# A nanobody against a NifU family Fe-S cluster assembly protein

The target is a SUF system NifU family Fe-S cluster assembly protein from Silvanigrellales.

Target sequence: MTNGLKSSQSVELNALYQEVIVDHSKNPRFKSKNMPCRFCQEGKNPLCGDNITIYCQVEMKENIPNLSVGFDGTGCSISQASASIMCNSMQSVTLAEARNLITEAEKIYTGIIQVNSDDLEQDIEALHGVSKFPVRVKCAALAWKTLSLLLNENFDEAGVPKQGCDKLTNCAQSPLNKRKLKIVSTEN

Starting nanobody, numbered sequentially rather than by an antibody scheme: QVKLEESGGGLVQAGGSLRLSCAASERPEGLLYMAWFRQAPGAEREFVAVIRWSGGNTYYADSVKGRFTISRDNAKVTVYLQMNNLKREDTAVYFCAVSESLTGLRSPEAYKYWGQGTQVTVSS

A model of the two together, with the target as the first chain:
Amino acid sequence: MTNGLKSSQSVELNALYQEVIVDHSKNPRFKSKNMPCRFCQEGKNPLCGDNITIYCQVEMKENIPNLSVGFDGTGCSISQASASIMCNSMQSVTLAEARNLITEAEKIYTGIIQVNSDDLEQDIEALHGVSKFPVRVKCAALAWKTLSLLLNENFDEAGVPKQGCDKLTNCAQSPLNKRKLKIVSTEN
Amino acid sequence: QVKLEESGGGLVQAGGSLRLSCAASERPEGLLYMAWFRQAPGAEREFVAVIRWSGGNTYYADSVKGRFTISRDNAKVTVYLQMNNLKREDTAVYFCAVSESLTGLRSPEAYKYWGQGTQVTVSS
């Protein structure tokens, strides 16, 4: 009985997750070529051929950095949907909030925590639908691992943003910024 | 040290309105959500409403949908609960809370910081 009820709720929840994934893959949020940004980071999933670039704008609000994240790239529908979901959740957030979101999202798409039907009010929860499929987990993880590296490389331990493209006209178009980018790989 | 202080509770006639406020002494590190819960005598703490701090998305318990509105003021680090068309069943101590979690938001276990509560009493 208990398993039957959970299985029925799981089937309905998985269908809802599929709708959210399809929507984000077909209608990506904050996806733009050469988005103006303070920092950017490239990431690749070599097994699936996924290649994304994460863009991060920084706005100081009362001396606290607030991040807004965008992306561009190509890849499977899961990697594109995950990037879209991530960027949609990362608008005007503090560094601490961004790091918390990255950690919590990882628990969801790896299946470490169970997402309850009563909490399906956030698009990020739809990433739980990939947790049973290791290849799909790698596709979902790409955007989040890429942003994590971006944050680790471009903010000091006190959370102060390092020098980026703000002294250059457009970070996404700067040859210097592109040459300094590390490539995130989901195979390591 | 983050402290949450609720205000705006009181006695009100059925059908009336109240507006609750909850001010944080400082912006909690990792703040994702602020919420209102309520607890009637002899009952468990019950979810009322939650707002995503960035972006402003809101979610409500079915029992209050259409009557209650949660909102926030970023600059003051303050969350509000506008309660309209109050019913006797809304009588409770109302608590505000802060979560750093993405899931389980209807459950008190997802919340790290809590206020002391403010009493709302609805007379018939």
């Amino acid at each position: 009985m208990t398993n039957g009820l959970k299985s029925s709720q799981s089937v309905e929840l998985n269908a809802l997750y599929q709708e959210v994934i399809v929507d984000h893959s077909k209608n990506p949020r904050f996806k733009s070529k050469n988005m103006p940004c303070r920092f950017c980071q490239e990431g690749k999933n070599p097994l699936c051929g996924d290649n994304i670039t994460i863009y991060c704008q920084v706005e100081m609000k009362e001396n606290i950095p607030n991040l807004s994240v965008g992306f561009d790239g190509t890849g499977c529908s899961i990697s594109q949907a995950s990037a879209s979901i991530m960027c949609n959740s990362m608008q005007s957030v503090t560094l601490a909030e961004a790091r918390n979101l990255i950690t919590e999202a990882e628990k969801i798409y790896t299946g470490i925590i169970q997402v309850n039907s009563d909490d399906l009010e956030q698009d990020i929860e739809a990433l739980h639908g990939v947790s049973k499929f290791p290849v799909r987990v790698k596709c979902a993880a790409l955007a989040w691992k890429t942003l994590s590296l971006l944050l680790n490389e471009n903010f000091d331990e006190a959370g102060v943003p390092k020098q980026g493209c703000d002294k250059l006209t457009n970070c996404a178009q700067s040859p210097l910024n592109k040459r300094k980018l590390k490539i995130v790989s989901t195979e390591n | 040290q983050v402290k949450l202080e609720e205000s705006g509770g009181g006695l009100v006639q059925a059908g009336g309105s109240l507006r609750l406020s909850c001010a944080a002494s400082e912006r909690p590190e990792g703040l994702l959500y602020m919420a209102w819960f309520r607890q009637a005598p002899g009952a468990e703490r019950e979810f009322v409403a939650v707002i995503r701090w960035s972006g402003g998305n809101t979610y409500y318990a079915d029992s209050v949908k259409g009557r209650f509105t949660i909102s926030r003021d970023n600059a003051k680090v303050t969350v509000y609960l506008q309660m309209n068309n109050l019913k006797r069943e809304d009588t409770a101590v109302y608590f505000c809370a802060v979560s750093e979690s993405l899931t389980g938001l209807r459950s008190p276990e997802a919340y790290k910081y809590w206020g002391q509560g403010t009493q709302v009493t609805v007379s018939s």

Every structure and outcome described here is a computed prediction, and none comes from a binding experiment.

## The helix around the target's Leu101

The first mutant, L32T, is expected to hurt binding. In the starting design, Leu32 of CDR1 rests against Leu101 on a target helix, and with threonine there the complex can no longer be modelled with confidence. The shorter, more polar side chain probably makes a poor partner for that leucine. The starting sequence remains the working design.

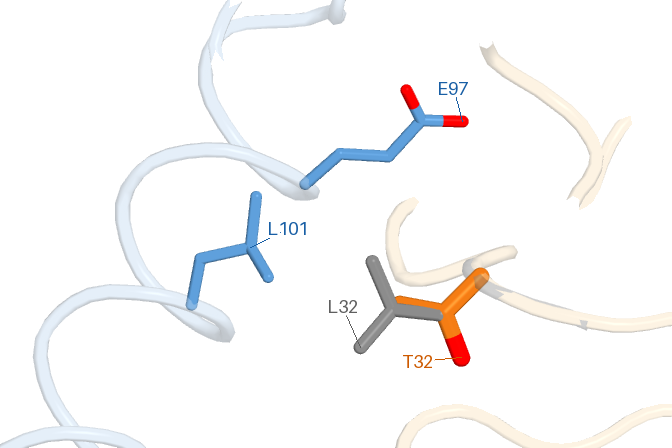
L32T is overlaid on the earlier pose near target Glu97 and Leu101, with the old side chain gray, the new one orange and target residues blue. In every panel, a dashed line is a polar contact in that particular model; the text goes by what most predictions agree on, which may be fewer bonds.

L31I+E100T is expected to help a great deal, and it becomes the working design. In CDR1, Leu31 only grazes the target's Glu97, whereas Ile31 packs against it. In CDR3, Glu100 hovers near the target's Asn100 and Glu104, whereas Thr100 hydrogen-bonds through its backbone to that asparagine. Removing a negative charge beside Glu104 may also relieve repulsion.

Nearby, the binder's Tyr33 leaves the target's Gln122 to hydrogen-bond with Glu121, which also gains a salt bridge from the binder's Arg52. Since the edits arrive together, neither can take the credit alone.

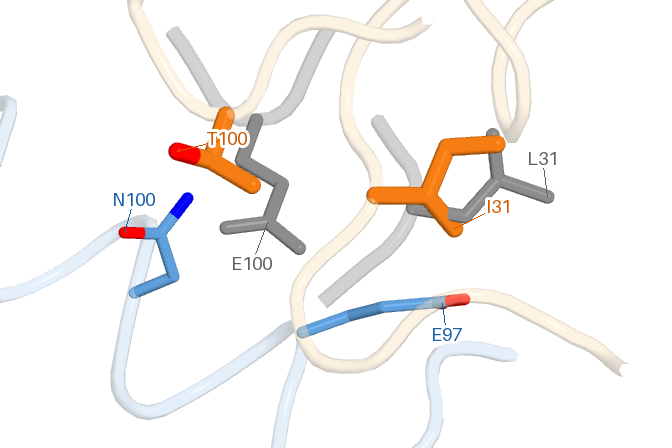
L31I+E100T is shown with the target's Glu97 and Asn100.

## The Glu121 loop and the surrounding surface

R52N, in CDR2, is expected to hurt badly. Arg52 reaches the target's Glu121, which lies in a loop, and pairs with its charge. Asparagine is neutral and much shorter, and the mutant has no dependable pose. The loss could reflect reach, charge or both, so it does not establish that this particular salt bridge is essential.

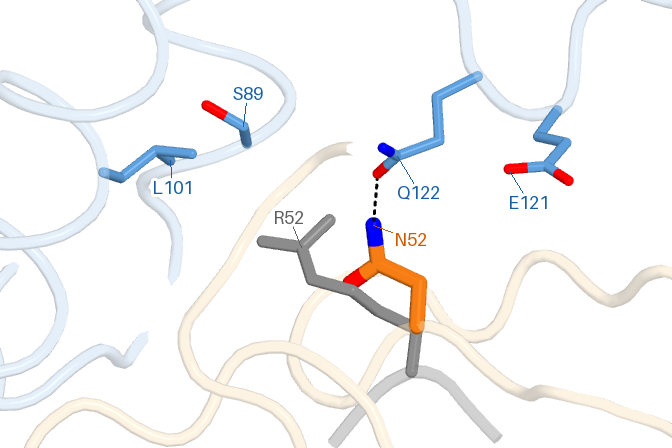
R52N is shown among the target's Ser89, Leu101, Glu121 and Gln122.

A large loss is also expected from Y33G+L102Q. In the working design, Tyr33 both packs and hydrogen-bonds against the target's Glu121. Leu102 of CDR3 nestles among the target's Glu104, Ile108, Glu121 and Ile124, with a backbone hydrogen bond to Glu104. Glycine removes the ring altogether, while glutamine brings a polar amide to a partly hydrophobic patch. Either could explain why no convincing complex emerges.

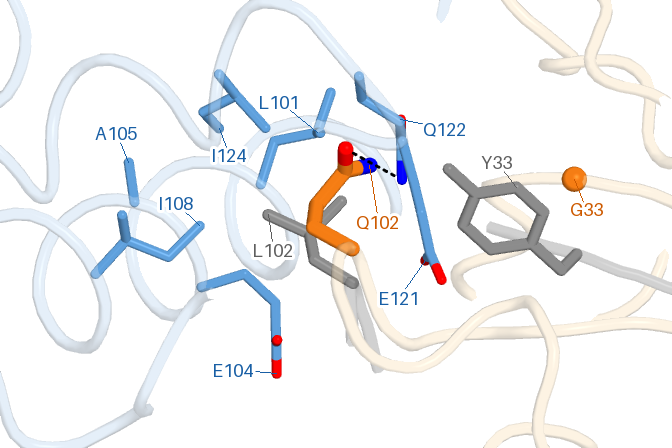
Y33G+L102Q is shown with target residues including Leu101, Glu104, Ile108, Glu121 and Ile124.

The next mutant, L32Q+T100Y, is expected to hurt severely, and its placement on the target is uncertain. It disturbs the binder's hold on adjacent helix residues: Leu32 lies on the target's Leu101, and Thr100 bonds through its backbone to the target's Asn100. Glutamine may be too polar for the first site and tyrosine too bulky for the second, but their effects cannot be separated.

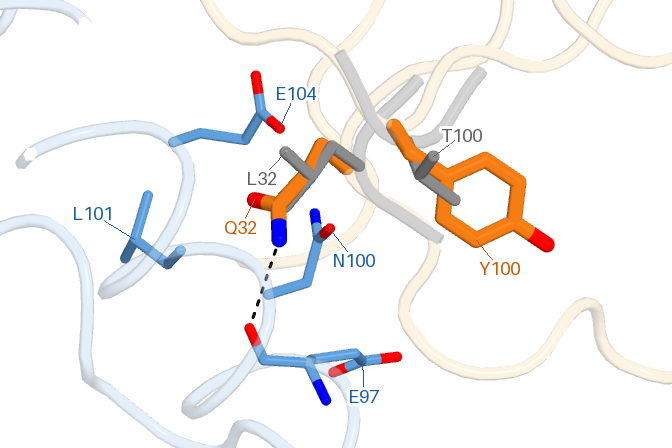
L32Q+T100Y is shown beside the target's Glu97, Asn100, Leu101 and Glu104.

T103S is expected to make little difference. Thr103 of CDR3 packs against the target's Ile113, and serine, lacking the methyl group, only brushes it. That bit of packing seems to contribute little. With nothing gained, the working design keeps threonine.

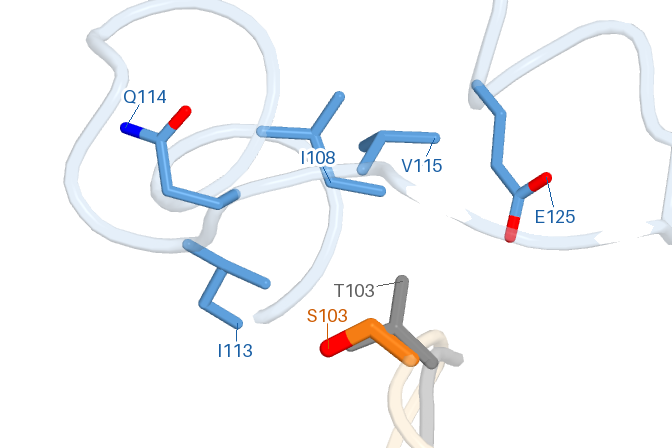
T103S is shown with target residues including Ile108, Ile113 and Glu125.

With S54R, the edit is expected to hurt considerably. Ser54 of CDR2 sits in light contact with the target's Ser92, Val93 and Glu97. An arginine might seem a natural partner for the glutamate, yet the mutant cannot be placed reliably. Perhaps there is too little room for so long a side chain.

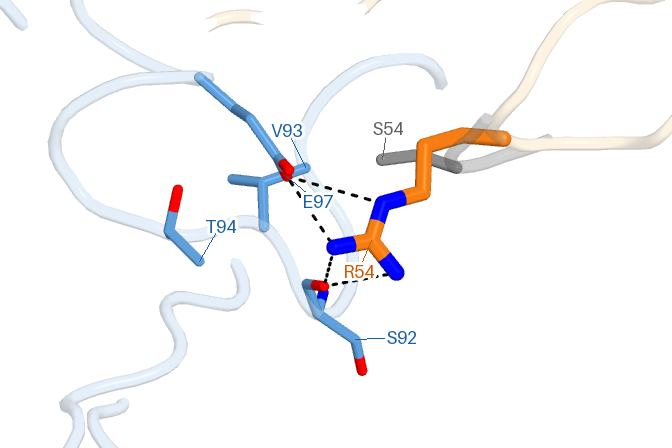
S54R is shown next to the target's Ser92, Val93, Thr94 and Glu97.

L32R+Y59L is likewise expected to hurt greatly, leaving the binding geometry unresolved. Arginine puts a charge where the binder's Leu32 meets the target's Leu101. In CDR2, leucine replaces the broad ring of Tyr59, which lies against the target's Asp119 and Leu120. Both changes could spoil packing, so this pair does not tell us whether Y59L alone is tolerated.

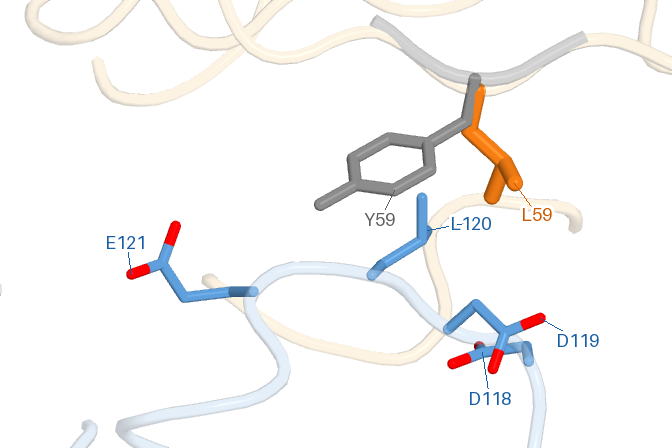
The Y59L edit is overlaid on the earlier pose beside the target's Asp118, Asp119, Leu120 and Glu121.

## CDR1 along the helix

G30D is expected to hurt. The binder's Gly30 makes a backbone hydrogen bond to the target's Asn100, and aspartate keeps that bond while adding some packing on the same residue. Farther away, however, the interface shifts. The binder's Tyr33 and Arg52 lose their polar links to the target's Glu121, and its Val50 comes off the target's Leu120.

In exchange, the binder's Tyr33 and the backbone of Leu102 bond to the target's Gln122, and the binder's Thr103 meets the target's Glu125. These exchanges do not clearly explain the loss. An acid near the target's Glu97, or strain from replacing a flexible glycine, may contribute.

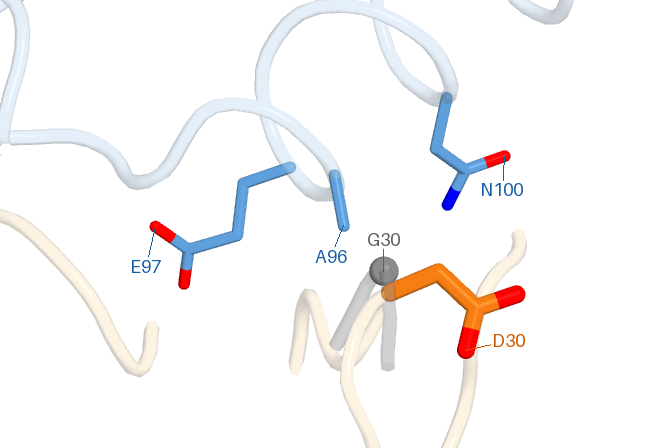
G30D is shown with the target's Ala96, Glu97 and Asn100.

L32K is expected to hurt substantially. The binder again gives up its leucine contact with the target's Leu101, and no trustworthy pose results. The target has glutamates nearby, but a positive charge apparently cannot substitute for hydrophobic packing. That reading also fits the threonine, glutamine and arginine mutants at this position.

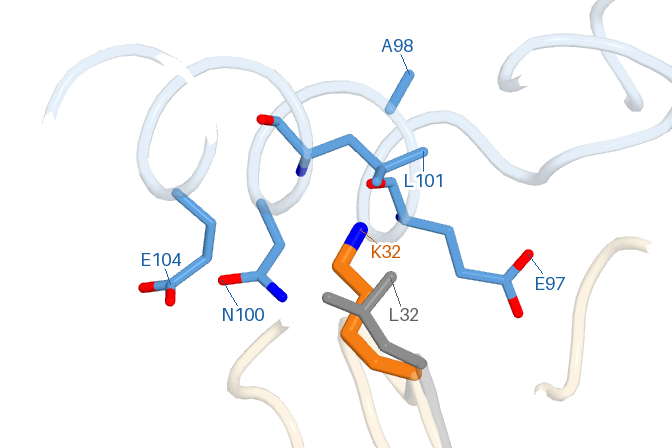
L32K is overlaid on the earlier pose near target residues including Glu97, Leu101 and Glu104.

For G30R, too, the edit is expected to hurt heavily. Where the binder's Gly30 brings its backbone up to the target's Asn100, arginine yields no well-defined complex. Both an acid and a base fare worse than glycine here, which points to space or backbone shape more than to charge.

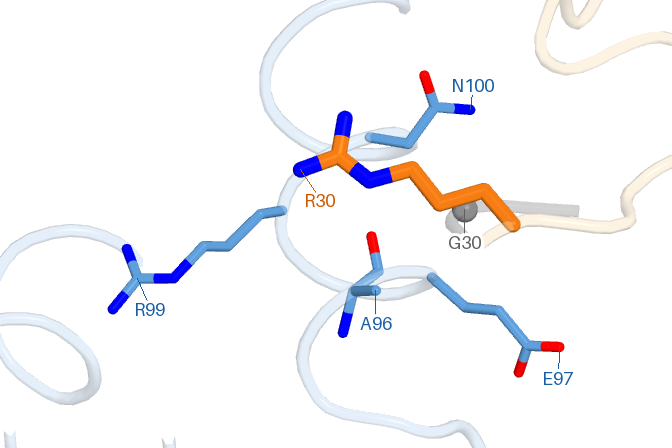
G30R is shown beside the target's Ala96, Glu97, Arg99 and Asn100.

G30T is also expected to hurt markedly. Even this modest, neutral side chain leaves the docking uncertain, with no assurance that the backbone bond to the target's Asn100 survives. Threonine branches close to the main chain and restricts its angles. Taken together, the substitutions suggest that CDR1 needs glycine's compactness or flexibility to lie against the helix.

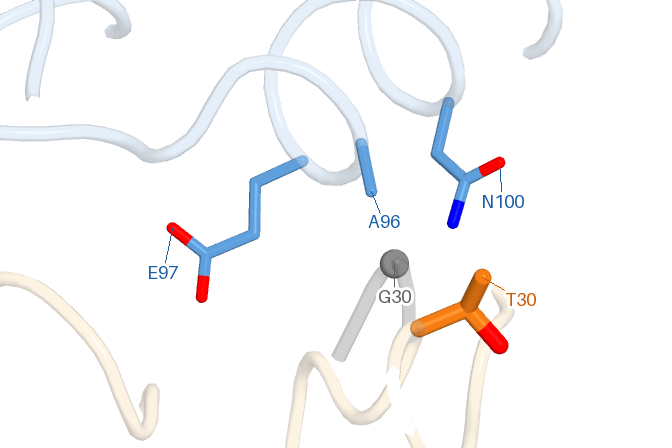
G30T is shown with the target's Ala96, Glu97 and Asn100.

## The target's loops and the rim of the site

Y33F is expected to help, and it joins the working design. The binder's Tyr33 packs on the target's Glu121 and hydrogen-bonds to it. Phenylalanine lacks the hydroxyl and settles against the target's Gln122 instead, while the backbone of the binder's Leu102 gains a hydrogen bond to that glutamine.

The binder's Arg52 loses its salt bridge to Glu121, as it does in G30D, yet this time the prediction improves. Those polar links to Glu121 are evidently dispensable, and the useful part of residue 33 is probably its ring.

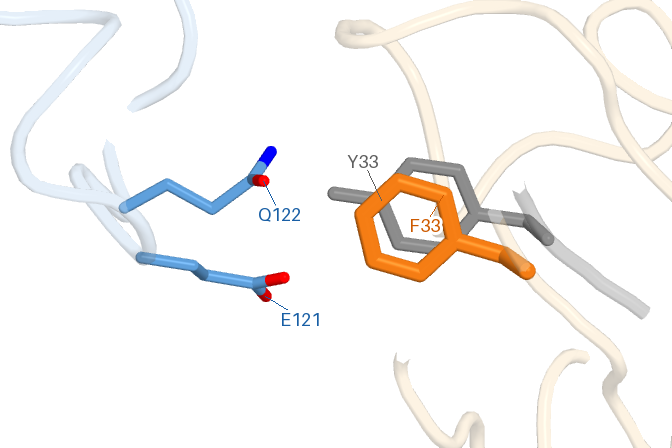
Y33F is shown against the target's Glu121 and Gln122.

S54R, now made with Phe33 in place, is again expected to hurt badly. This time there are contacts to inspect. Where the binder's Ser54 skims the target's Gln91, Ser92, Val93 and Glu97, arginine bonds to the backbone of Ser92, packs on Val93 and forms a salt bridge with Glu97. Meanwhile the binder's Arg52 trades a hydrogen bond to the backbone of the target's Ser89 for one to Gln122.

The new contacts look attractive and do not account for the result. Accommodating the large side chain may unsettle CDR2, which would fit both S54R mutants.

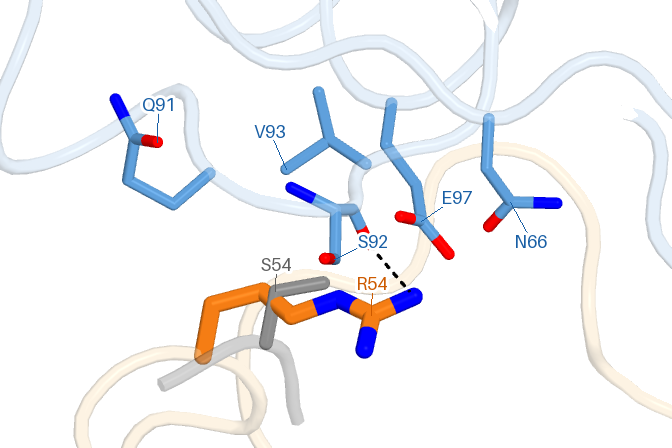
S54R is shown among the target's Asn66, Gln91, Ser92, Val93 and Glu97.

E29A is expected to help and is carried forward. Glu29 of CDR1 packs on the target's Ala96, whereas alanine hardly reaches it. The gains appear elsewhere: the binder's Phe33 now packs on the target's Leu120, and Leu105 and Arg106 of CDR3 form backbone-to-backbone hydrogen bonds with the target's Asp118. Removing an acid near the target's Glu97 may let the whole nanobody seat itself better.

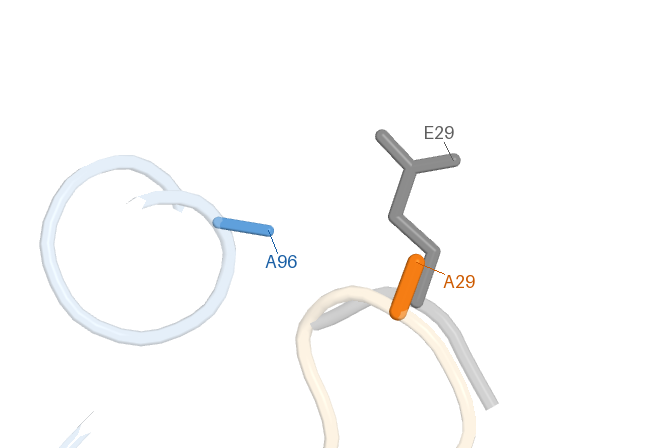
E29A is shown beside the target's Ala96.

The mutant Y59D is expected to hurt. The binder's Tyr59 covers the target's Leu120, but aspartate makes no lasting contact. CDR3 changes as well: Thr103 leaves the target's Asp119, and Leu105 and Arg106 lose their backbone pairing with the target's Asp118, although Arg106 finds another hydrogen bond to that residue's backbone. A small acid is probably a poor match for a leucine flanked by acidic residues, and the working design retains tyrosine.

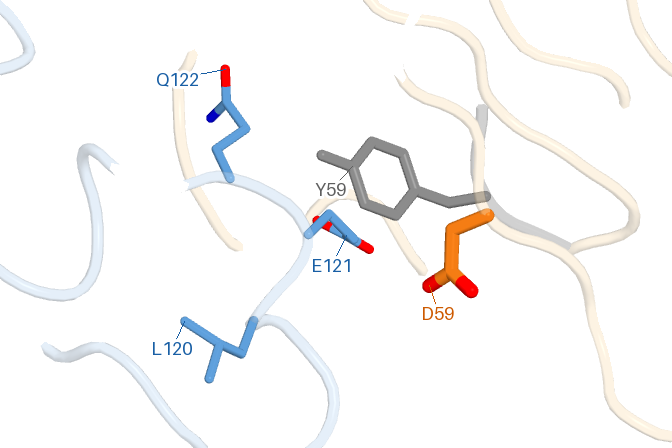
Y59D is shown near the target's Leu120, Glu121 and Gln122.

A29I is expected to leave binding essentially unchanged, so alanine stays. Despite its size, isoleucine makes only the same glancing contact with the target's Ala96. The binder's Thr103, Leu105 and Arg106 rearrange just as in Y59D, here without a clear penalty. This suggests that the loss in Y59D arises at residue 59 itself, and that E29A helps more by removing glutamate than by creating the backbone pairing.

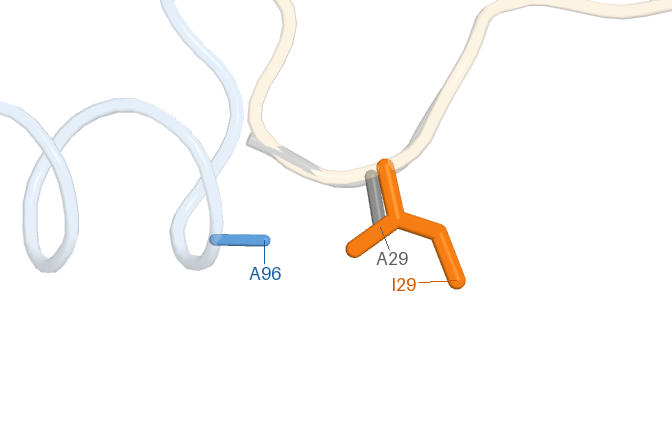
A29I is shown beside the target's Ala96.

## The assembled interface

The best design overall carries E29A+L31I+Y33F+E100T. Its interface is modelled with confidence, and it is predicted to bind far better than the starting nanobody.

Final sequence: QVKLEESGGGLVQAGGSLRLSCAASERPAGILFMAWFRQAPGAEREFVAVIRWSGGNTYYADSVKGRFTISRDNAKVTVYLQMNNLKREDTAVYFCAVSTSLTGLRSPEAYKYWGQGTQVTVSS

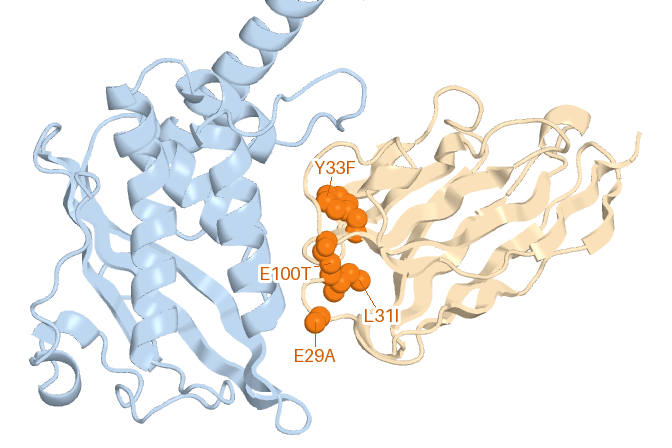
The whole final complex is shown with the target pale blue, the binder pale orange and the side chains that differ from the start as orange spheres.

## What this target wants

Along the target's helix, the predictions favor a close fit with hydrophobic packing. On the binder, that means glycine at 30 for the backbone approach to the target's Asn100, and leucine at 32 against the target's Leu101. The binder's Ile31 and Thr100 are favored as a pair, while its Arg27 keeps a salt bridge to the target's Glu97. The binder's Leu102 fills the patch formed by the target's Leu101, Glu104, Ile108 and Ile124, though it is never changed on its own.

Along the target's loop from Asp118 to Gln122, the predictions favor covering Leu120. The binder's Phe33, Val50, Tyr59, Leu105 and Arg106 all gather on it, and the CDR3 backbone supplies hydrogen bonds to the loop. Phenylalanine is preferred to tyrosine at binder position 33, arginine to asparagine at 52, and a small serine to arginine at 54. There is more latitude at 29, where alanine and isoleucine do about equally well, and at 103, which accepts threonine or serine.

The changes to avoid on the binder are polar or charged residues at 32, side chains at 30, and acids at 29 or 59. Although the site is rich in acidic residues, none of the mutants that add a positive charge is predicted to improve binding. The predictions favor good shape and packing over an extra salt bridge.